Engineer: A leucine on a helix of thiamine-phosphate synthase from Staphylococcus aureus sits between acidic residues, at the site where our 81-residue minibinder is modelled.

The target sequence is: MFNQSYLNVYFICGTSDVPSHRTIHEVLEAALKAGITLFQFREKGESALKGNDKLVLAKELQHLCHQYDVPFIVNDDVSLAKEINADGIHVGQDDAKVKEIAQYFTDKIIGLSISDLDEYAKSDLTHVDYIGVGPIYPTPSKHDAHIPVGPEMIATFKEMNPQLPIVAIGGINTNNVAPIVEAGANGISVISAISKSENIEKTVNRFKDFFNN

The starting binder is: MRSSRRSRFSNEIVIRLLRRALRRGGRRPDKRFVAALLGAALRHGAKPPDLRPLYDELKDHIDTMPDDEFAAALRRFLDSQ

Here is the predicted structure of the unmutated complex.
């Protein structure tokens, strides 16, 4: 049974998300020491690692996460997730992929992005452990980002399915979490708010305070 | 298919969501959200007897209807439920 507290502080990162003077290993280890609850490896963009380089990095980051008992989630890449025996996978709106994933990952965490009411209505959530809802706030980090949906979309989905774990994403920082919690989210997920933080420990602790108090 | 019914809007859920939108917005409900909710509910199988007339009234006038008239129309619909 999925432990929804894994969603509390959900760090998402790839190599292009870290500052140039730090490695993704350094950033991830600092975040793990500070107490993030879940990690997603999301390697995207023109300079993204591919093939064996991506595989090697994924294995190293997974090993690091497991030293802190944090599950390692792969974004989109089903083949990579299978090869490294990842703890789970997170995918976007591809209904065919969700059914395929459920066949191969029966004991693994499965997350699905849902950005609006139409996506929610058409999605088969039978095998989905959590949904990611966003972007909640404006964010410059995505080229074709949806118009922000606001925290009220979380409350809407919770009203429709109170038992479905929801993690919020998009434009989240330590100053705008409260409305997300009030809307009923089980956690938040961030990229740059942690990966580019000048003090990762302080940032992660601030996020944790919203879900442990 | 029957498995997709879990994601379907029930009439009861739609009514609750509309009441929430009116409660949170007061005199200024989020008209775009309400229109999106009604549209999604109609597209995905929710068919309470008077959703279609409400949606058609609001959609045709959403850019020109004053906020207080919008809130009043929504309240009248909800009171009839």
């Amino acid at each position: 049974m999925f432990n929804q507290s894994y969603l509390n502080v959900y760090f998402i990162c790839g190599t292009s998300d870290v500052p140039s003077h730090r490695t993704i290993h350094e950033v991830l280890e600092a975040a793990l020491k500070a107490g993030i609850t879940l990690f997603q490896f999301r390697e995207k963009g023109e300079s993204a690692l591919k093939g064996n380089d991506k595989l090697v990095l994924a294995k190293e980051l997974q090993h690091l996460c497991h030293q802190y008992d944090v599950p390692f989630i792969v974004n989109d890449d089903v083949s990579l997730a299978k090869e490294i025996n990842a703890d789970g996978i997170h995918v976007g709106q591809d209904d065919a992929k969700v059914k395929e994933i459920a066949q191969y990952f029966t004991d693994k965490i499965i997350g699905l992005s849902i950005s609006d009411l139409d996506e929610y209505a058409k999605s088969d959530l039978t095998h989905v452990d959590y949904i990611g809802v966003g972007p909640i706030y404006p964010t410059p980090s995505k080229h074709d980002a949806h118009i922000p949906v606001g925290p009220e979309m979380i409350a809407t989905f919770k009203e429709m399915n109170p038992q479905l774990p929801i993690v919020a994403i998009g434009g989240i920082n330590t100053n705008n979490v409260a409305p997300i919690v009030e809307a009923g989210a089980n956690g938040i997920s961030v990229i740059s708010a942690i990966s580019k933080s000048e003090n990762i420990e302080k940032t992660v602790n601030r996020f944790k305070d919203f879900f442990n108090n | 298919m029957r498995s997709s019914r879990r994601s379907r809007f029930s009439n009861e859920i739609v009514i609750r969501l509309l009441r929430r939108a009116l409660r949170r917005g007061g005199r200024r409900p989020d008209k775009r959200f309400v229109a999106a909710l009604l549209g999604a509910a109609l597209r995905h199988g929710a068919k309470p007897p008077d959703l279609r007339p409400l949606y058609d009234e609001l959609k045709d006038h959403i850019d020109t209807m004053p906020d207080d008239e919008f809130a009043a129309a929504l309240r009248r619909f909800l009171d009839s439920q």

How do they meet?

Analyst: Every structure and outcome here is computed rather than measured, with effects on binding judged from predicted complexes and how their interfaces score. That leucine is target L117, touched by binder F9 from a loop and by L37 and A40 from helix 2. The binder's helix 1 lies along target E152, T156, E159 and M160. Each round alters the parent, meaning the best design so far, and is compared with it.

Engineer: What does F to R at position 9 do?

Analyst: It ranks far lower and is dropped. Binder F9 rests against target L117, A121 and M160, whereas the arginine variant cannot be placed reliably. A charged group probably suits this nonpolar patch poorly.

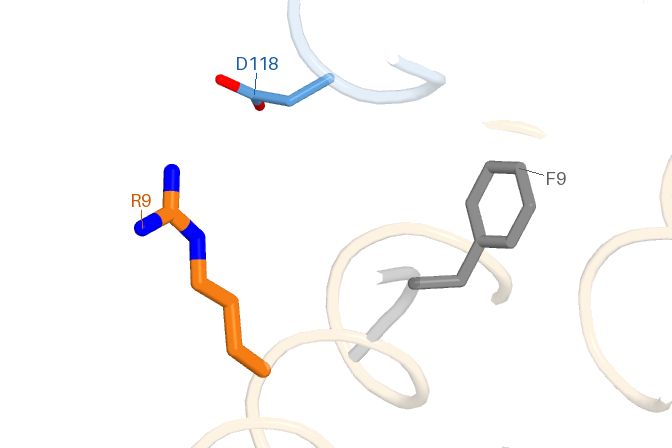
F to R at position 9 near target D118, with the old binder laid onto the new pose, the old side chain gray, the new one orange and target residues blue. Here and below, any dashes link polar atoms that lie close in one sampled model; only those that persist from model to model count as bonds in the text.

Engineer: And R to I at position 32, in helix 2?

Analyst: That is predicted to be tolerated, without a gain, so the parent stays. The arginine only grazes target I147, and isoleucine finds no lasting partner. The binder's N terminus gains contacts while its R20 stops resting on target E152, with little net effect.

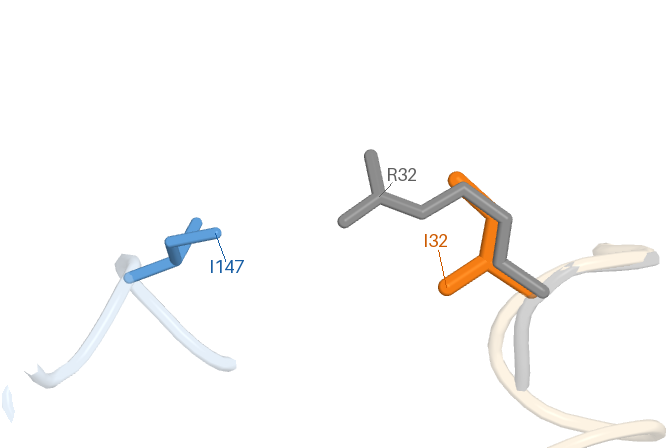
R to I at position 32, with target I147.

Engineer: How about R to H at position 24, in helix 1?

Analyst: It ranks about level and is not kept. The shorter, mostly neutral histidine loses the salt bridge to target E152, so that pairing looks dispensable. The pose also shifts, and new contacts from binder M1 and S4 may offset losses at F9, R20 and F33.

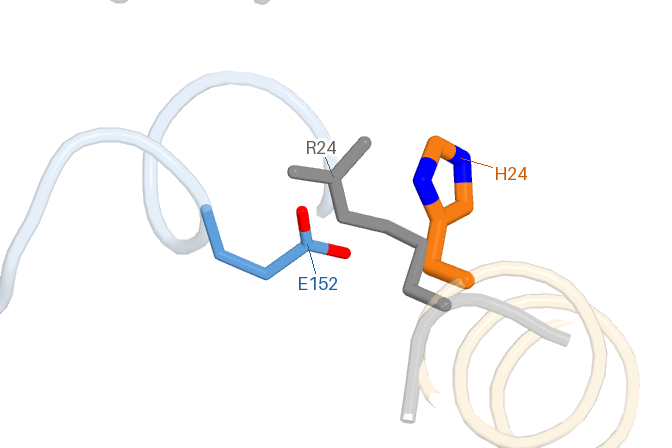
R to H at position 24, with target E152.

Engineer: What comes of L to Q at position 37, in helix 2?

Analyst: A slight predicted gain, and this becomes the parent. Glutamine still lies against target L117 and adds a hydrogen bond to its backbone, which a leucine side chain cannot make. The binder also shifts, its L17 leaving target E159 and M160 for L117 and E152, so the benefit may not come from that bond alone.

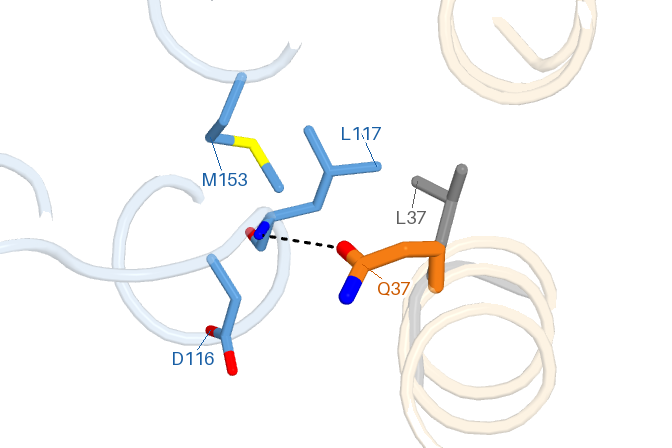
L to Q at position 37, with target D116, L117 and M153 and the old binder overlaid on the new pose.

Engineer: How does D to V at position 30, in the loop before helix 2, fare?

Analyst: It is predicted to bind far worse, so aspartate stays. Binder D30 touches target I147, and with valine no dependable complex emerges. That contact hardly explains so large a loss. Aspartate often stabilizes the start of a helix, so valine may disturb the binder's own shape.

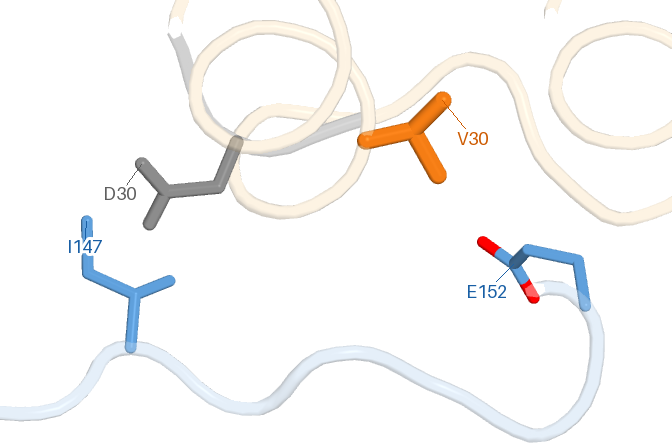
D to V at position 30, with target I147 and E152.

Engineer: And L to Q at position 17, in helix 1?

Analyst: A large predicted loss, and the change is discarded. In the parent, binder L17 nestles among target L117, E152, M153 and T156. With glutamine, the binder's placement becomes uncertain, plausibly because burying an amide in this largely nonpolar contact leaves its hydrogen bonds unsatisfied.

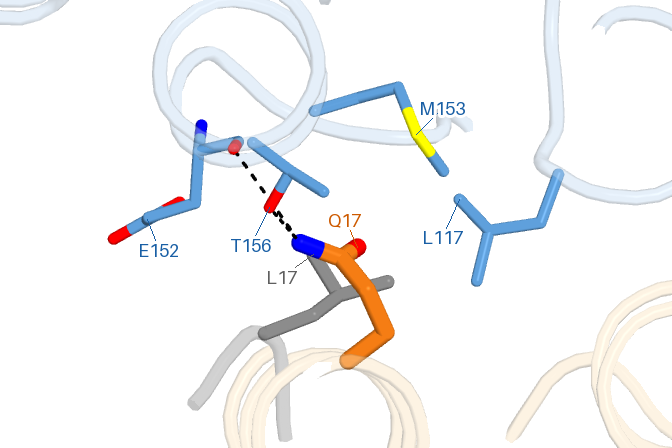
L to Q at position 17, with target L117, E152, M153 and T156.

Engineer: What about R to V at position 43, in helix 2?

Analyst: The ranking hardly moves, and the parent stands. Valine gives up the salt bridge to target D118 and makes no stable contact of its own. Binder S7 meanwhile reaches target Y120 and A121, which may compensate.

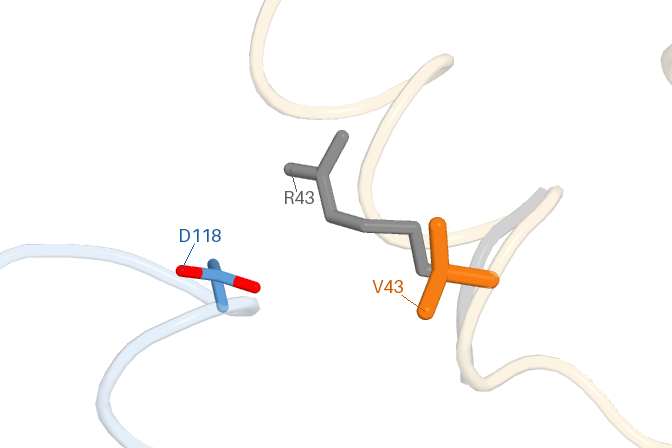
R to V at position 43, with target D118.

Engineer: And R to N at position 43?

Analyst: Slightly inferior by the score, so arginine remains. The same salt bridge disappears, but since valine is tolerated, that alone is an unlikely cause. Here binder H44 also loses its hydrogen bond to target D118, which may tip the balance despite new contacts from binder R27 to target P148 and E152.

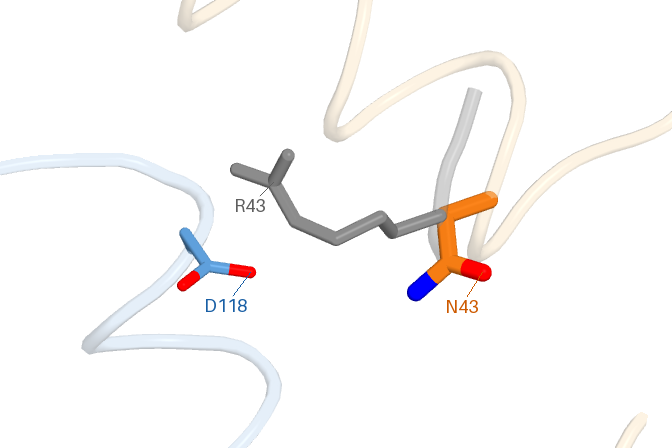
R to N at position 43, with target D118.

Engineer: Where does I to M at position 13, in helix 1, land?

Analyst: It ranks lower and is set aside. Binder I13 sits against target E159 and M160, while the methionine variant has no trustworthy pose. Both side chains are nonpolar, so the compact, branched shape of isoleucine probably fits better than a longer, flexible chain.

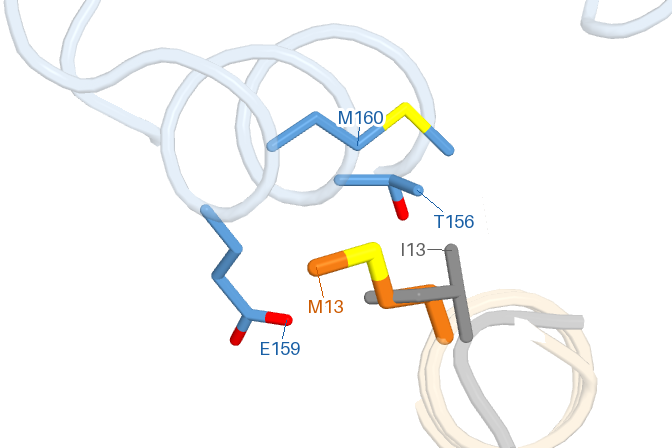
I to M at position 13, with target T156, E159 and M160.

Engineer: What happens with R to A at position 8, in the loop before helix 1?

Analyst: It ranks slightly higher, and A8 joins Q37 in the parent. The arginine merely brushes target Y120 and M160, and alanine holds no consistent contact in this round. Binder Q37 also loses its packing against target L117, though its hydrogen bond remains. These contacts do not explain the gain.

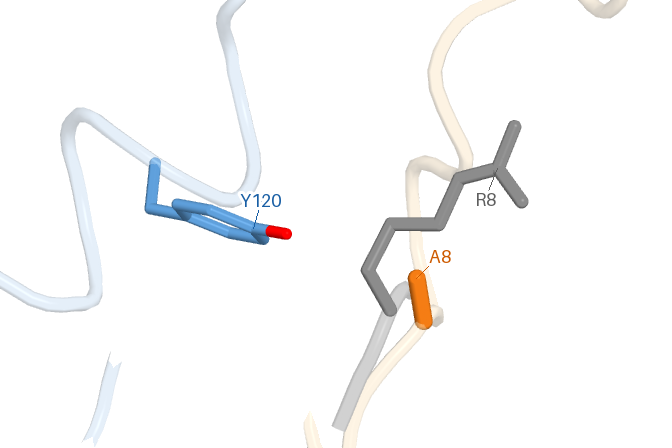
R to A at position 8, with target Y120.

Engineer: How about F to H at position 33, in helix 2?

Analyst: Probably a predicted loss, so phenylalanine stays. Binder F33 lies on target V149 and M153. Histidine keeps V149 and hydrogen bonds to its backbone but lets go of M153, while binder L17 loses target L117. The new bond may not repay the loss of a larger, less polar ring.

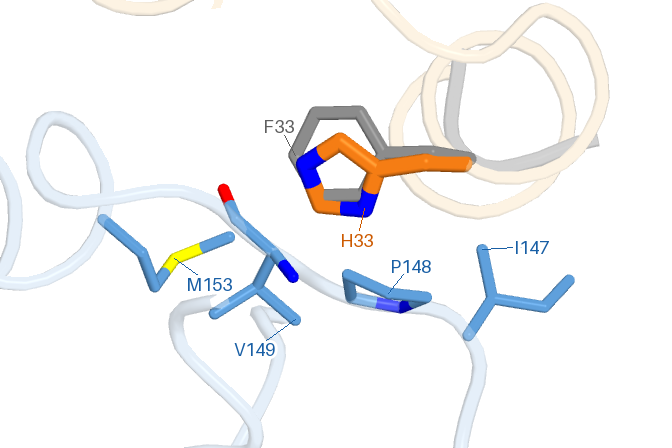
F to H at position 33, with target I147, P148, V149 and M153.

Engineer: And R to K at position 27, in the loop between helices 1 and 2?

Analyst: That is predicted to bind worse and is not carried forward. Neither side chain engages the target steadily, and both are positive, so the cause is unclear. Elsewhere, binder R20, A21 and D30 lose contacts with target T156, E152 and I147 respectively, while binder R5 gains some, suggesting an indirect effect.

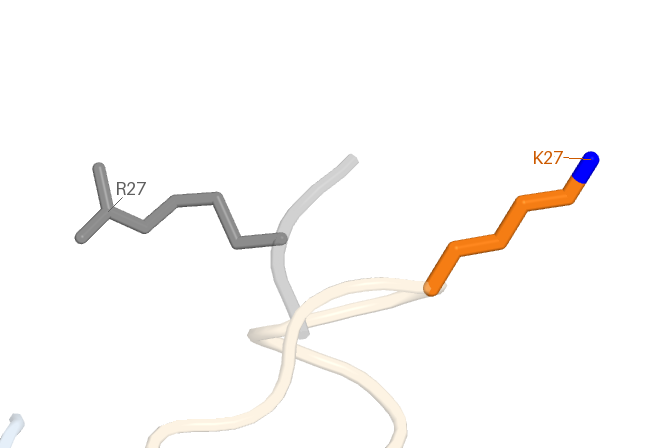
R to K at position 27, with the old binder overlaid on the new pose and no target residue near enough to draw.

Engineer: What does I to Y at position 13 give?

Analyst: It is predicted to be severely damaging, and the parent is unchanged. Isoleucine's fit against target E159 and M160 gives way to an unresolved binding mode. Together with methionine, the bulky tyrosine suggests that this spot on helix 1 has little room for a longer side chain.

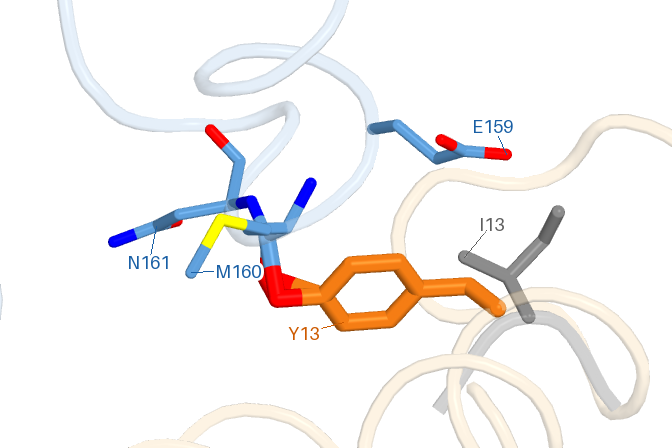
I to Y at position 13, with target E159, M160 and N161 and the old binder laid over the new pose.

Engineer: And F to Q at position 33?

Analyst: Far inferior by the score, so it is dropped. Without the ring that covers target V149 and M153, the binder finds no convincing position. Histidine's milder result fits the idea that a flat ring retains part of this packing, while a flexible polar chain cannot.

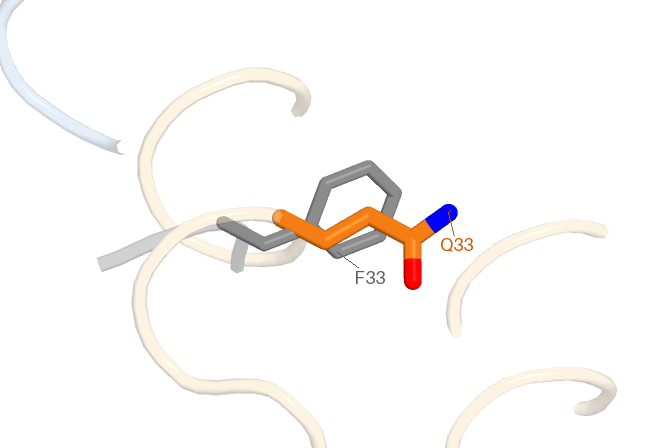
F to Q at position 33, with the old binder overlaid on the new pose and no target residue within drawing range.

Engineer: What about Q to L at position 37, restoring the starting residue?

Analyst: It ranks lower, so glutamine is retained. Leucine touches target L117 but forfeits the hydrogen bond to its backbone. The pose shifts, with binder L17 returning to target E159 and M160 and binder I13 losing them. This agrees with the earlier round at this position and suggests that glutamine helps set how helix 1 sits.

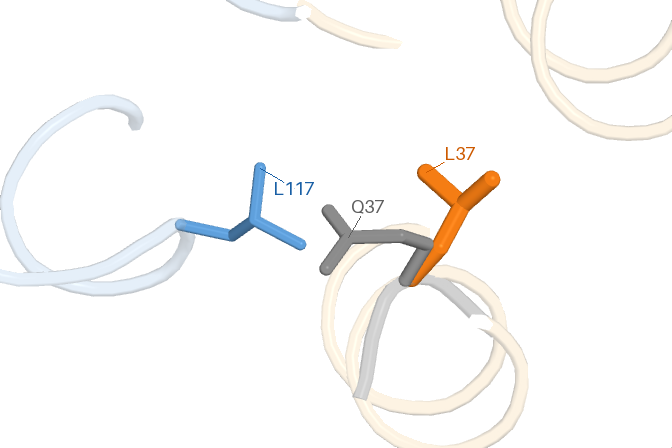
Q to L at position 37, with target L117 and the old binder superimposed on the new pose.

Engineer: How does R to E at position 32 compare?

Analyst: It is predicted to be damaging, and arginine stays. Both side chains touch target I147, but binder D30 loses that residue and binder R24 loses packing on target E152, despite gains near the binder's N terminus. As neutral isoleucine is tolerated in an earlier parent, the trouble may be a negative charge close to binder D30 and an acidic target surface.

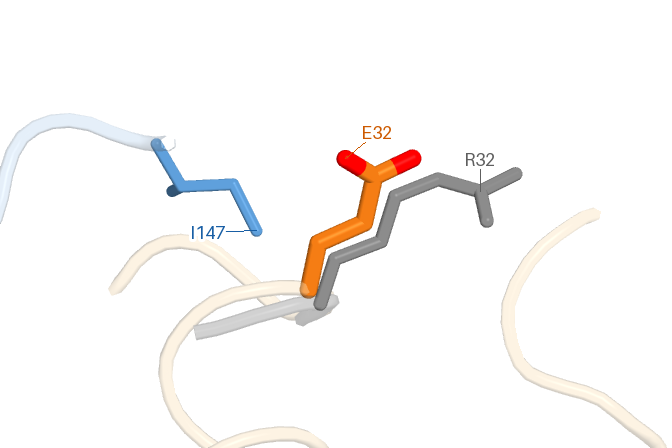
R to E at position 32, with target I147.

Engineer: And R to P at position 28, in the loop between helices 1 and 2?

Analyst: That is predicted to be advantageous, and it becomes the parent. Neither residue has a persistent contact with the target, so the interface offers no direct explanation. Proline restricts the backbone and may steady the loop leading to binder D30 and F33.

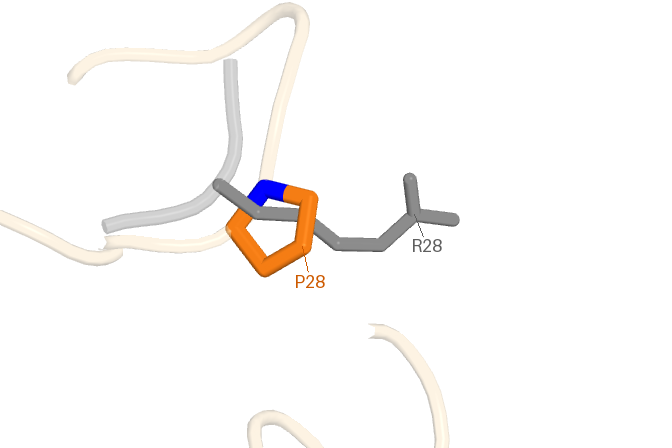
R to P at position 28, with no target residue close enough to show.

Engineer: Which design is best overall?

Analyst: The one combining R to A at position 8, R to P at position 28 and L to Q at position 37. It ranks far higher than the start, and its interface is predicted with moderate confidence.

Its sequence is: MRSSRRSAFSNEIVIRLLRRALRRGGRPPDKRFVAAQLGAALRHGAKPPDLRPLYDELKDHIDTMPDDEFAAALRRFLDSQ

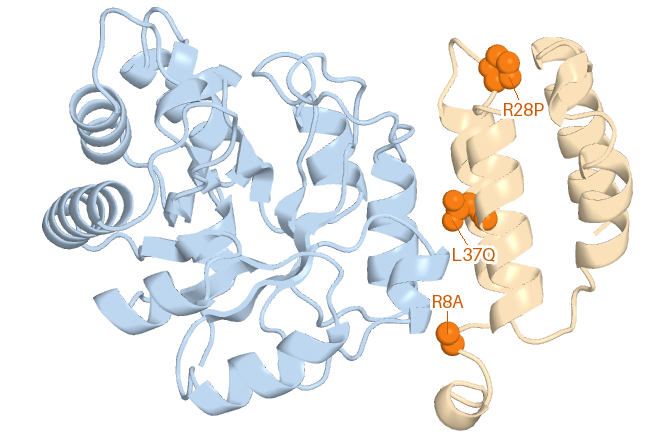
The whole final complex, with the target pale blue, the binder pale orange and side chains that differ from the start as orange spheres.

Engineer: So what does this target want from a binder?

Analyst: The predictions favor a closely fitted nonpolar core. That means phenylalanine at binder position 9 against target L117 and M160, compact isoleucine at 13 against E159 and M160, leucine at 17 among L117, E152, M153 and T156, and phenylalanine at 33 over V149 and M153. Beside that core, they prefer glutamine at 37, whose amide finds a partner in the backbone of target L117.

Around the edge, binder R16 and R20 pair with target E159, R24 with E152, and R43 with D118, although the pairings at 24 and 43 can each go at little predicted cost. In the binder's loops, the predictions favor aspartate at 30, proline at 28, arginine over lysine at 27 and, slightly, alanine at 8. They argue against charged or polar replacements in the core, longer side chains at 13, valine at 30 and a negative charge at 32.